An exposed phenylalanine on a helix of the target, a GIY-YIG domain-containing protein from stony corals (Scleractinia), joins an isoleucine and a leucine to form a hydrophobic patch in an otherwise rather polar site. The binder is a 114-residue nanobody, numbered sequentially rather than by an antibody scheme.

Target sequence: MVSNICTRLLKKEWRLYELDRVPHLEGIYIIGITGRDKSDSYEETNVLYVGRTNDVHRRLGEHTRQNLKIDEFVKNQFEKNKGRDLRVKWIEEKNDDHTEKEYIDCIAKKLGYSPEYNIRR

Starting nanobody: QVQLVETGGGLVQPGGSLRLSCTASGFSNGFRHFTWYRQAPGKQRELVAVIGPFGNQANYTDSVRGRFTISRDNTKNMVYLQMNSLKPEDTAVYYCNVRGSDSWGQGTQVTVSS

Backbone model:
């Protein structure tokens, strides 16, 4: 059985990338992008990036203005369509036994693909 | 809604090559995983290859790894399957699809025979 450390995070509902609704907490977050049918009858949200931080609110804000590959993608989505296809979710976690890499590996194993922007930093 | 059209199949000798194409439409954007499947007579449809939304992550079933290459061109809404070193057991109707869709195209026949 693959590790289940990321299960709680993966089961969280996706939320719009809206900074004013993101709490200041220490934890693990993921950024996703939703692919949609033209009729909006089906959506698929693909995980793009996994991060660990002492402040999820601050870090998600930094992704809108800094220069990592994920940041360039996030900025482009805000410029193009006000970020309507971006998604985020997170869990609070302090004093953890697990690193960011362990979360990335857990998520990649469960999804069958690696988050694109953890490969292309 | 989602529409998929496969082309590029044909008859080839063992060791030959074919390049399959899939035209995909019906999406607001192309952030979707695309797949190639194949179905031989009397068998269940089986996964052949998967490609992620950005075209640089791909996975393959073991029997084709190293011989087949999936790729995509998001500017043309095209997905491809390059098939090299073809074997008689690759004979099947090949279908492309998109994760989560229950819509299927007609497929394209690949026959590998002397």
């Amino acid at each position: 059985m693959v590790s289940n450390i990321c299960t709680r995070l993966l089961k969280k509902e996706w939320r719009l990338y809206e900074l004013d609704r993101v709490p200041h907490l220490e934890g693990i977050y993921i950024i996703g992008i939703t692919g949609r049918d033209k009729s909006d009858s089906y959506e698929e949200t693909n995980v793009l990036y996994v991060g660990r931080t002492n402040d999820v609110h601050r870090r998600l804000g930094e992704h809108t203005r800094q220069n990592l590959k994920i940041d360039e993608f996030v900025k482009n989505q805000f410029e193009k369509n006000k970020g309507r296809d971006l998604r985020v979710k997170w869990i609070e976690e302090k004093n953890d036994d697990h690193t960011e890499k362990e979360y990335i590996d857990c998520i990649a194993k469960k999804l069958g693909y690696s988050p694109e922007y953890n490969i292309r930093r | 809604q989602v529409q998929l059209v496969e082309t590029g199949g044909g008859l080839v000798q063992p060791g030959g090559s074919l390049r399959l194409s899939c035209t995909a439409s019906g999406f607001s954007n192309g952030f979707r995983h695309f797949t190639w499947y194949r179905q031989a007579p009397g068998k269940q449809r089986e996964l052949v290859a998967v490609i992620g939304p950005f075209g640089n992550q791909a996975n393959y079933t073991d029997s084709v790894r190293g011989r087949f290459t999936i790729s995509r061109d998001n500017t043309k809404n095209m997905v491809y399957l390059q098939m090299n070193s073809l074997k008689p057991e690759d004979t099947a109707v090949y279908y492309c699809n998109v994760r989560g869709s229950d819509s299927w195209g007609q497929g394209t026949q690949v026959t590998v025979s002397s």

Every structure and binding outcome here is a computer prediction, not a measurement.

At the start, binder F31 in CDR1 and F54 in CDR2 share that phenylalanine, target F73. Binder G26 and S28 pair their backbones with target K38 and R36, while binder R32 forms salt bridges with target D37 and E44.

With R32S, Q57Y and S101G in place, the binder is predicted to underperform the start by a wide margin. Serine cannot keep the salt bridges of R32, and tyrosine replaces a glutamine that hydrogen-bonds to the backbone of target S114. Binder S101 has no steady partner to lose. The mutant finds no reliable pose, and the blame cannot be divided.

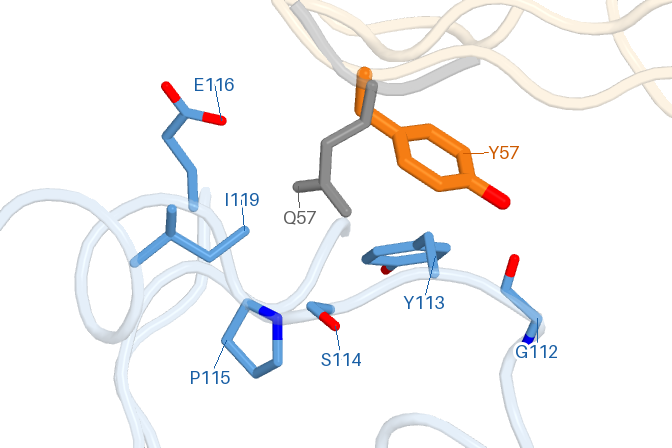
Q57Y laid onto the earlier pose near target Y113, S114 and E116, with the old side chain gray, the new one orange and target residues blue. Throughout, dashed lines are the polar contacts of just the one model drawn; some don't hold up in repeat predictions, and the text doesn't count them.

The F27I and F31M changes seem to hurt predicted binding. Binder F27 only grazes the target, whereas F31 rests against target I33 and F73. Trading that ring for a flexible methionine is the likelier cost, though the mutant's placement is too uncertain to confirm it.

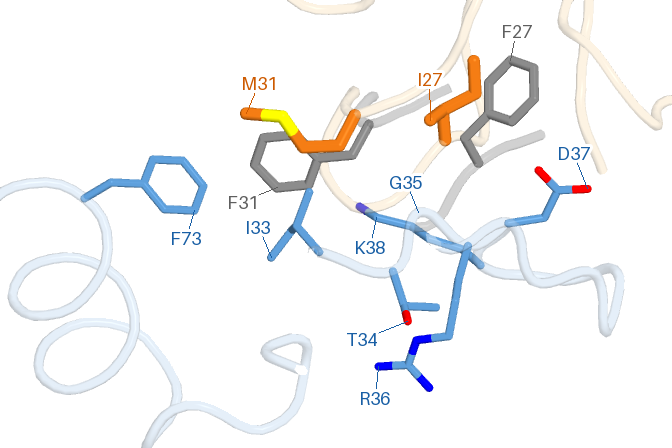
F31M and F27I, with target I33, F73 and R36 to K38.

After Q57Y alone, the modelled interface is plausibly less stable. No trustworthy pose emerges, so I can only infer that, among these starting loops, tyrosine does not make up for the glutamine's hydrogen bond to target S114.

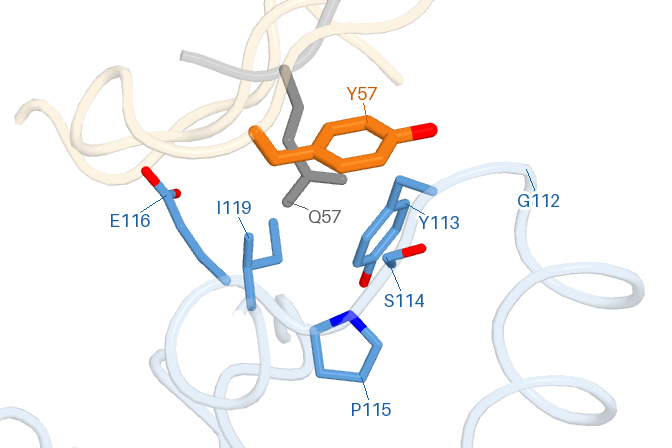
Q57Y beside target Y113, S114, E116 and I119.

Set the S28R, N29R, F31V mutant against the start, and it is predicted to bind far more weakly. In the start, binder S28 pairs with target R36, N29 hydrogen-bonds to target T34 and D85, and F31 covers target I33 and F73. Much of CDR1's grip is altered at once, and the new contacts cannot be assigned with confidence.

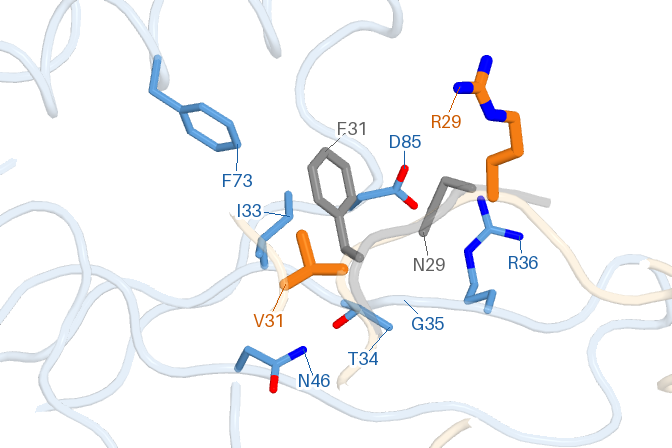
F31V and N29R laid onto the earlier pose, near target I33, T34, F73 and D85.

Next to the start, the H33P, P53F, N56L mutant is predicted to bind better, and it becomes the best design so far. Binder H33's hydrogen bonds to target E44 and N46 give way to proline packing against target Y113. Position 53 leaves target N46 and bonds through its backbone to target E116. Binder L56 also makes a backbone bond to that glutamate and lies against target E116 and Y117. The pose shifts, costing CDR1 its backbone pairing, while binder R32 finds target D40. A better seat for CDR2 may be the gain, but no single substitution can claim it.

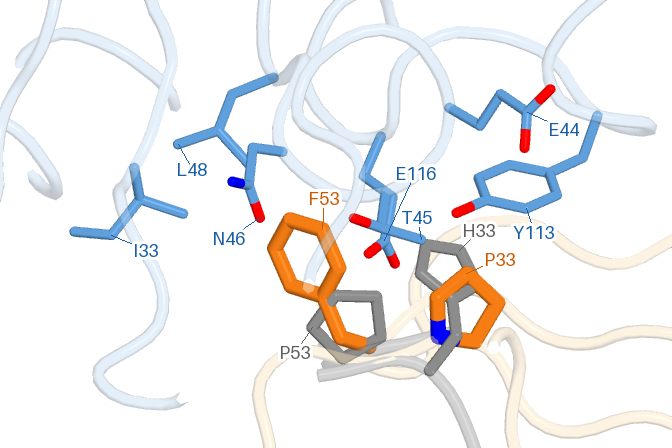
H33P and P53F among target E44, N46, Y113 and E116.

Given F53L, the mutant is expected to surpass that design, and the leucine is carried forward. It keeps the backbone bond to target E116 and restores packing against target N46, suggesting that it fits where the ring is too bulky. Binder S28 and N29 also pick up hydrogen bonds to target D37.

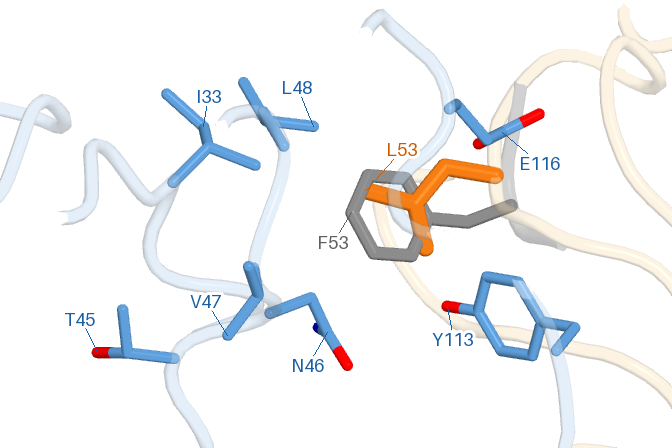
F53L with target N46, L48, Y113 and E116.

With F31T in place, the modelled binder appears to fall far behind the best design so far. The backbone bond to target N46 survives, but the small, polar threonine no longer covers target I33 and F73, and binder N29 loses its bonds to target R36 and D37. As a lone substitution, this argues that the patch needs a large hydrophobic partner.

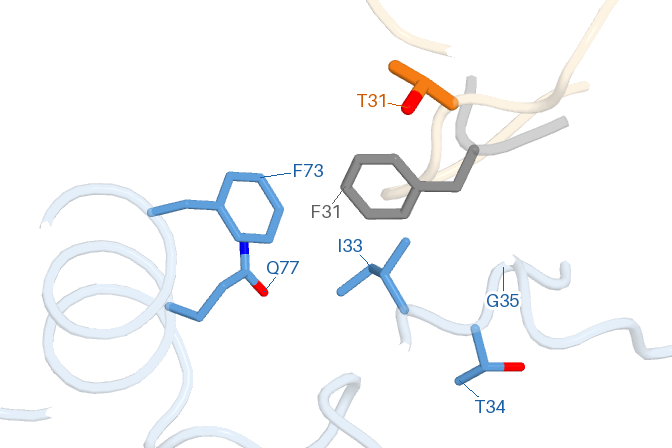
F31T facing target I33, F73 and Q77.

Together, F27I, L53I and G100L seem to hurt predicted binding badly. Position 27 stays peripheral, I53 adds target L48 to its contacts, and L100 settles against target Y42 and E44, while CDR1 trades hydrogen bonds to target D37 for backbone pairing. These contacts do not explain the loss. Strain from a β-branched residue at 53, or from replacing a glycine, is one possibility.

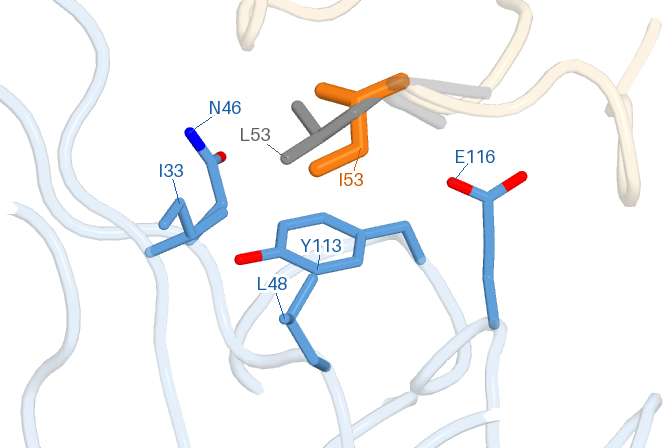
L53I near target I33, N46 and L48.

After G52V, the computed interface is plausibly much less stable. Binder G52 just brushes target Y113 and E116, and the valine mutant has no convincing pose. I suspect that there is little room for a side chain, or that CDR2 needs glycine's backbone freedom.

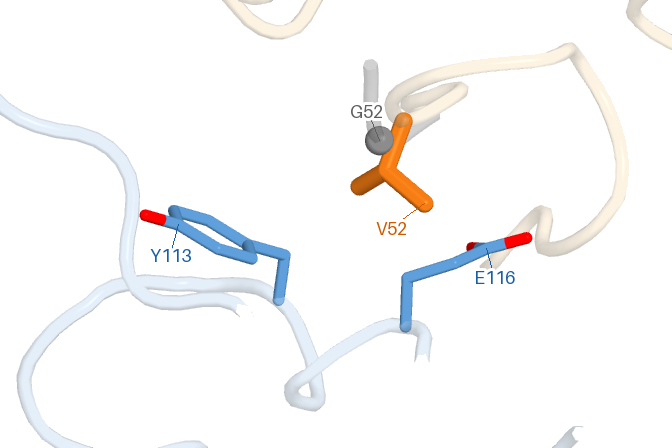
G52V beside target Y113 and E116.

Compare the R32F, L56K, N59F mutant with the best design so far, and its predicted binding is weaker. Binder F32 gives up the salt bridge to target D40 but spreads over target G35, R36, Y42 and E44. Binder K56 loses the leucine's packing and brings a positive charge near target K69, while F59 loses the asparagine's hold on target G112 and Y113. Either could outweigh the new ring's contacts.

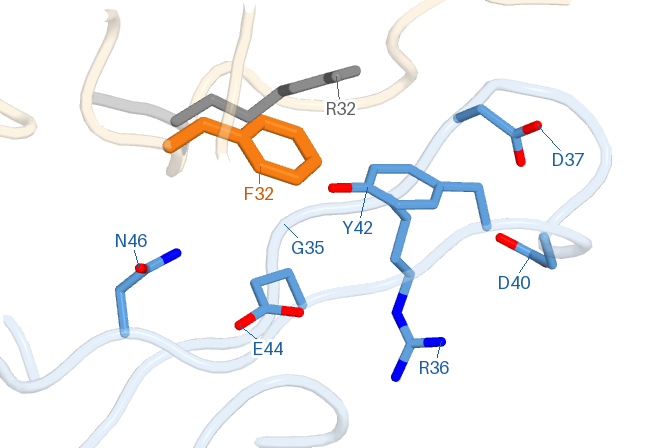
R32F with target G35, R36, D40, Y42 and E44.

Next to the best design so far, the F27R, G52R mutant is predicted to bind far worse. Both positions go from glancing contact to real engagement: R27 lies against target S39, and R52 makes a salt bridge with target E44 and a hydrogen bond to target N46. However, R52 also meets target Y113, which binder P33 now loses. Crowding at 52 would fit both this and the valine result, though R27 may contribute.

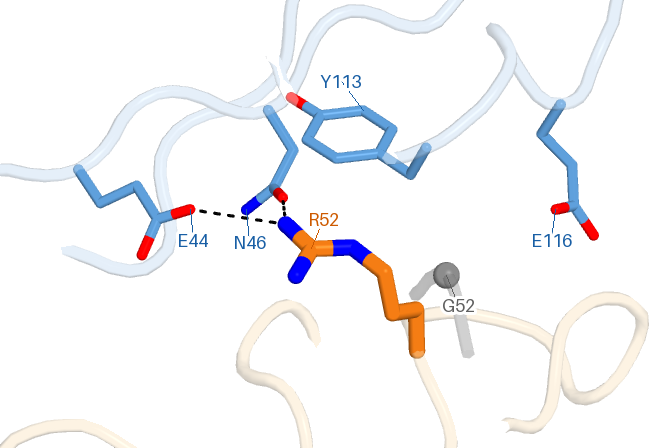
G52R among target E44, N46, Y113 and E116.

Given R32F and Q57Y, the mutant is expected to outbind the best design so far, and both are kept. Binder F32 again exchanges a salt bridge for broad packing from target G35 to E44. Where Q57 touches target S114 and E116, the tyrosine also reaches target Y113 and I119 and adds a backbone bond to E116. CDR1 regains its backbone pairing too. Q57Y alone hurts the starting design, so its value seems to depend on context, perhaps the remodelled CDR2 or the company of F32.

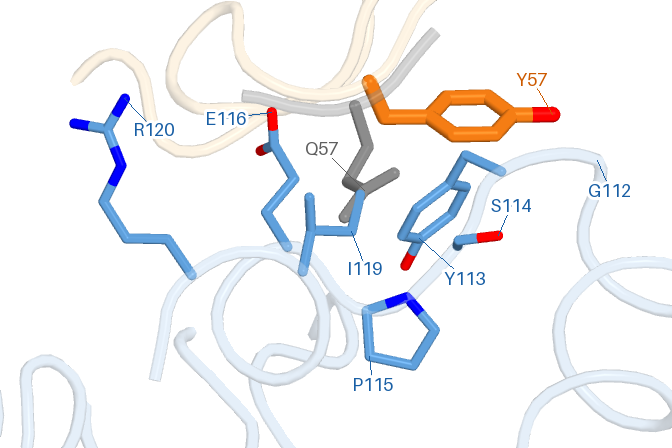
Q57Y with target Y113, S114, E116 and I119.

With N29A in place, the binder appears to match the best design so far in predicted binding, and the asparagine stays. Its bonds to the backbone of target T34 and R36 and its packing against target G35 give way to a main-chain pairing with R36. The side chain seems dispensable here.

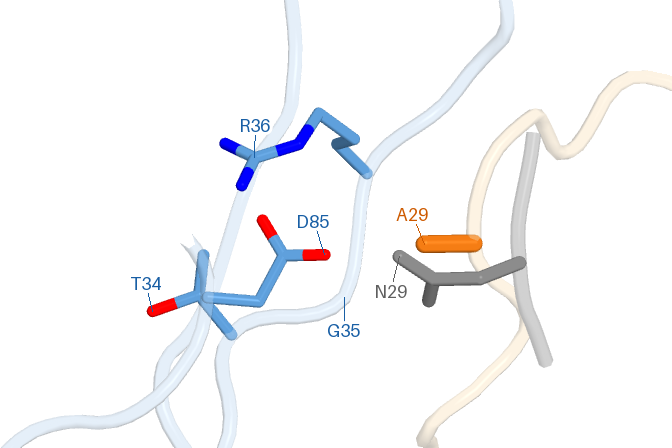
N29A near target T34, G35, R36 and D85.

The F54Y and L56S changes seem to do heavy damage to predicted binding. Both positions keep their backbone bonds to target E116, but Y54 loses target L48 and S56 loses target R120. A hydroxyl may be unwelcome in the hydrophobic patch, and serine may be too short, but the effects cannot be separated.

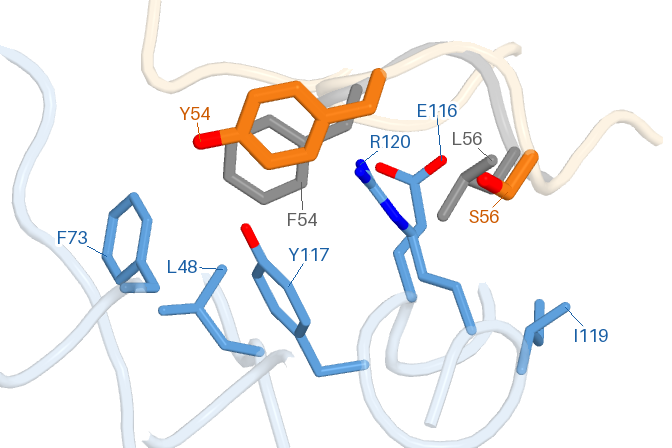
F54Y and L56S with target L48, F73, E116, Y117 and R120.

After F31V and F54T, the modelled interface is plausibly far less stable. Binder V31 still reaches target I33 but not T34 or F73. Binder T54 gains a hydrogen bond to target E116 while letting go of target L48 and F73. Neither position now covers the target's phenylalanine, and the added polar contact is apparently poor compensation.

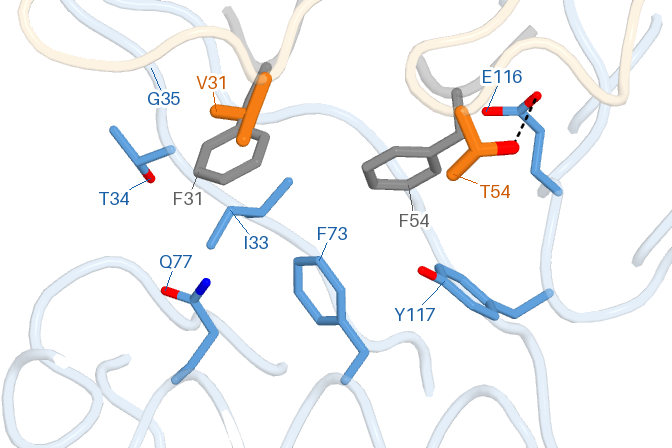
F31V and F54T around target I33, F73, E116 and Y117.

Weigh the G26I, S28R, L56V mutant against the best design so far, and it is predicted to bind more tightly, so all three are carried forward. Binder I26 and R28 preserve the backbone pairing with target K38 and R36, and the arginine adds a salt bridge to target D40. Binder V56 keeps target E116 and R120 and gains target I119. Nearby, binder V2, S25 and F27 make new contacts, although R99 loses its salt bridge to target E44. The credit belongs to the set.

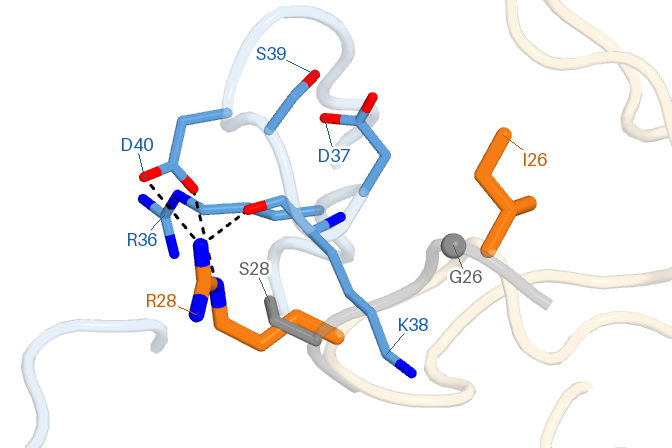
S28R and G26I along target R36 to D40.

Next to this design, the F31W mutant is predicted to bind about equally well, and the phenylalanine is retained. Tryptophan still covers target I33 and F73 and keeps the backbone bond to target N46, though it loses target T34. A larger aromatic seems to be tolerated without adding anything.

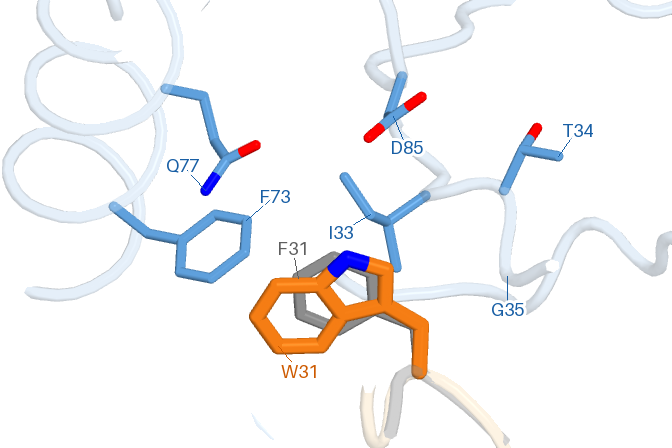
F31W facing target I33, T34, F73 and Q77.

The best design overall carries G26I, S28R, R32F, H33P, P53L, N56V and Q57Y. It is predicted to bind far better than the start, with a confidently modelled interface.

Final nanobody: QVQLVETGGGLVQPGGSLRLSCTASIFRNGFFPFTWYRQAPGKQRELVAVIGLFGVYANYTDSVRGRFTISRDNTKNMVYLQMNSLKPEDTAVYYCNVRGSDSWGQGTQVTVSS

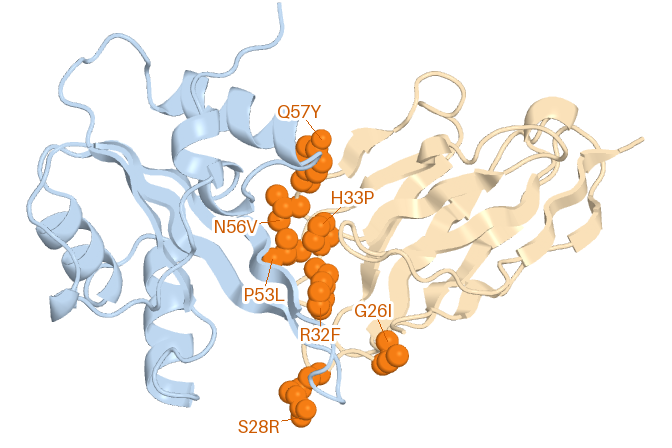
The final complex, with the target pale blue, the binder pale orange and side chains that differ from the start as orange spheres.

The predictions favor, above all, aromatic cover for target I33, L48 and F73. That means phenylalanine or tryptophan at binder 31 and phenylalanine at 54, although 54 is only ever changed alongside other positions. They also favor a CDR2 whose backbone, from 53 to 57, hydrogen-bonds to target E116, with leucine at 53, an aliphatic residue at 56 and tyrosine at 57 packing around it. Proline at binder 33 lies against target N46 and Y113.

Along target G35 to E44, the favored CDR1 pairs its backbone at 26 and 28, offers arginine at 28 to target D40, and lays phenylalanine at 32 across the surface. Binder R28, F32 and Y57 each appear in losing mutants too, so they are supported only in combination, while position 29 can shrink to alanine.

The predictions argue against small or polar residues at binder 31 and against replacing G52 with anything bulky. Less directly, they disfavor a hydroxyl at 54 and lysine or serine at 56. Extra contacts alone are a poor guide, since a mutant can gain a salt bridge or new packing and still be predicted to bind far worse.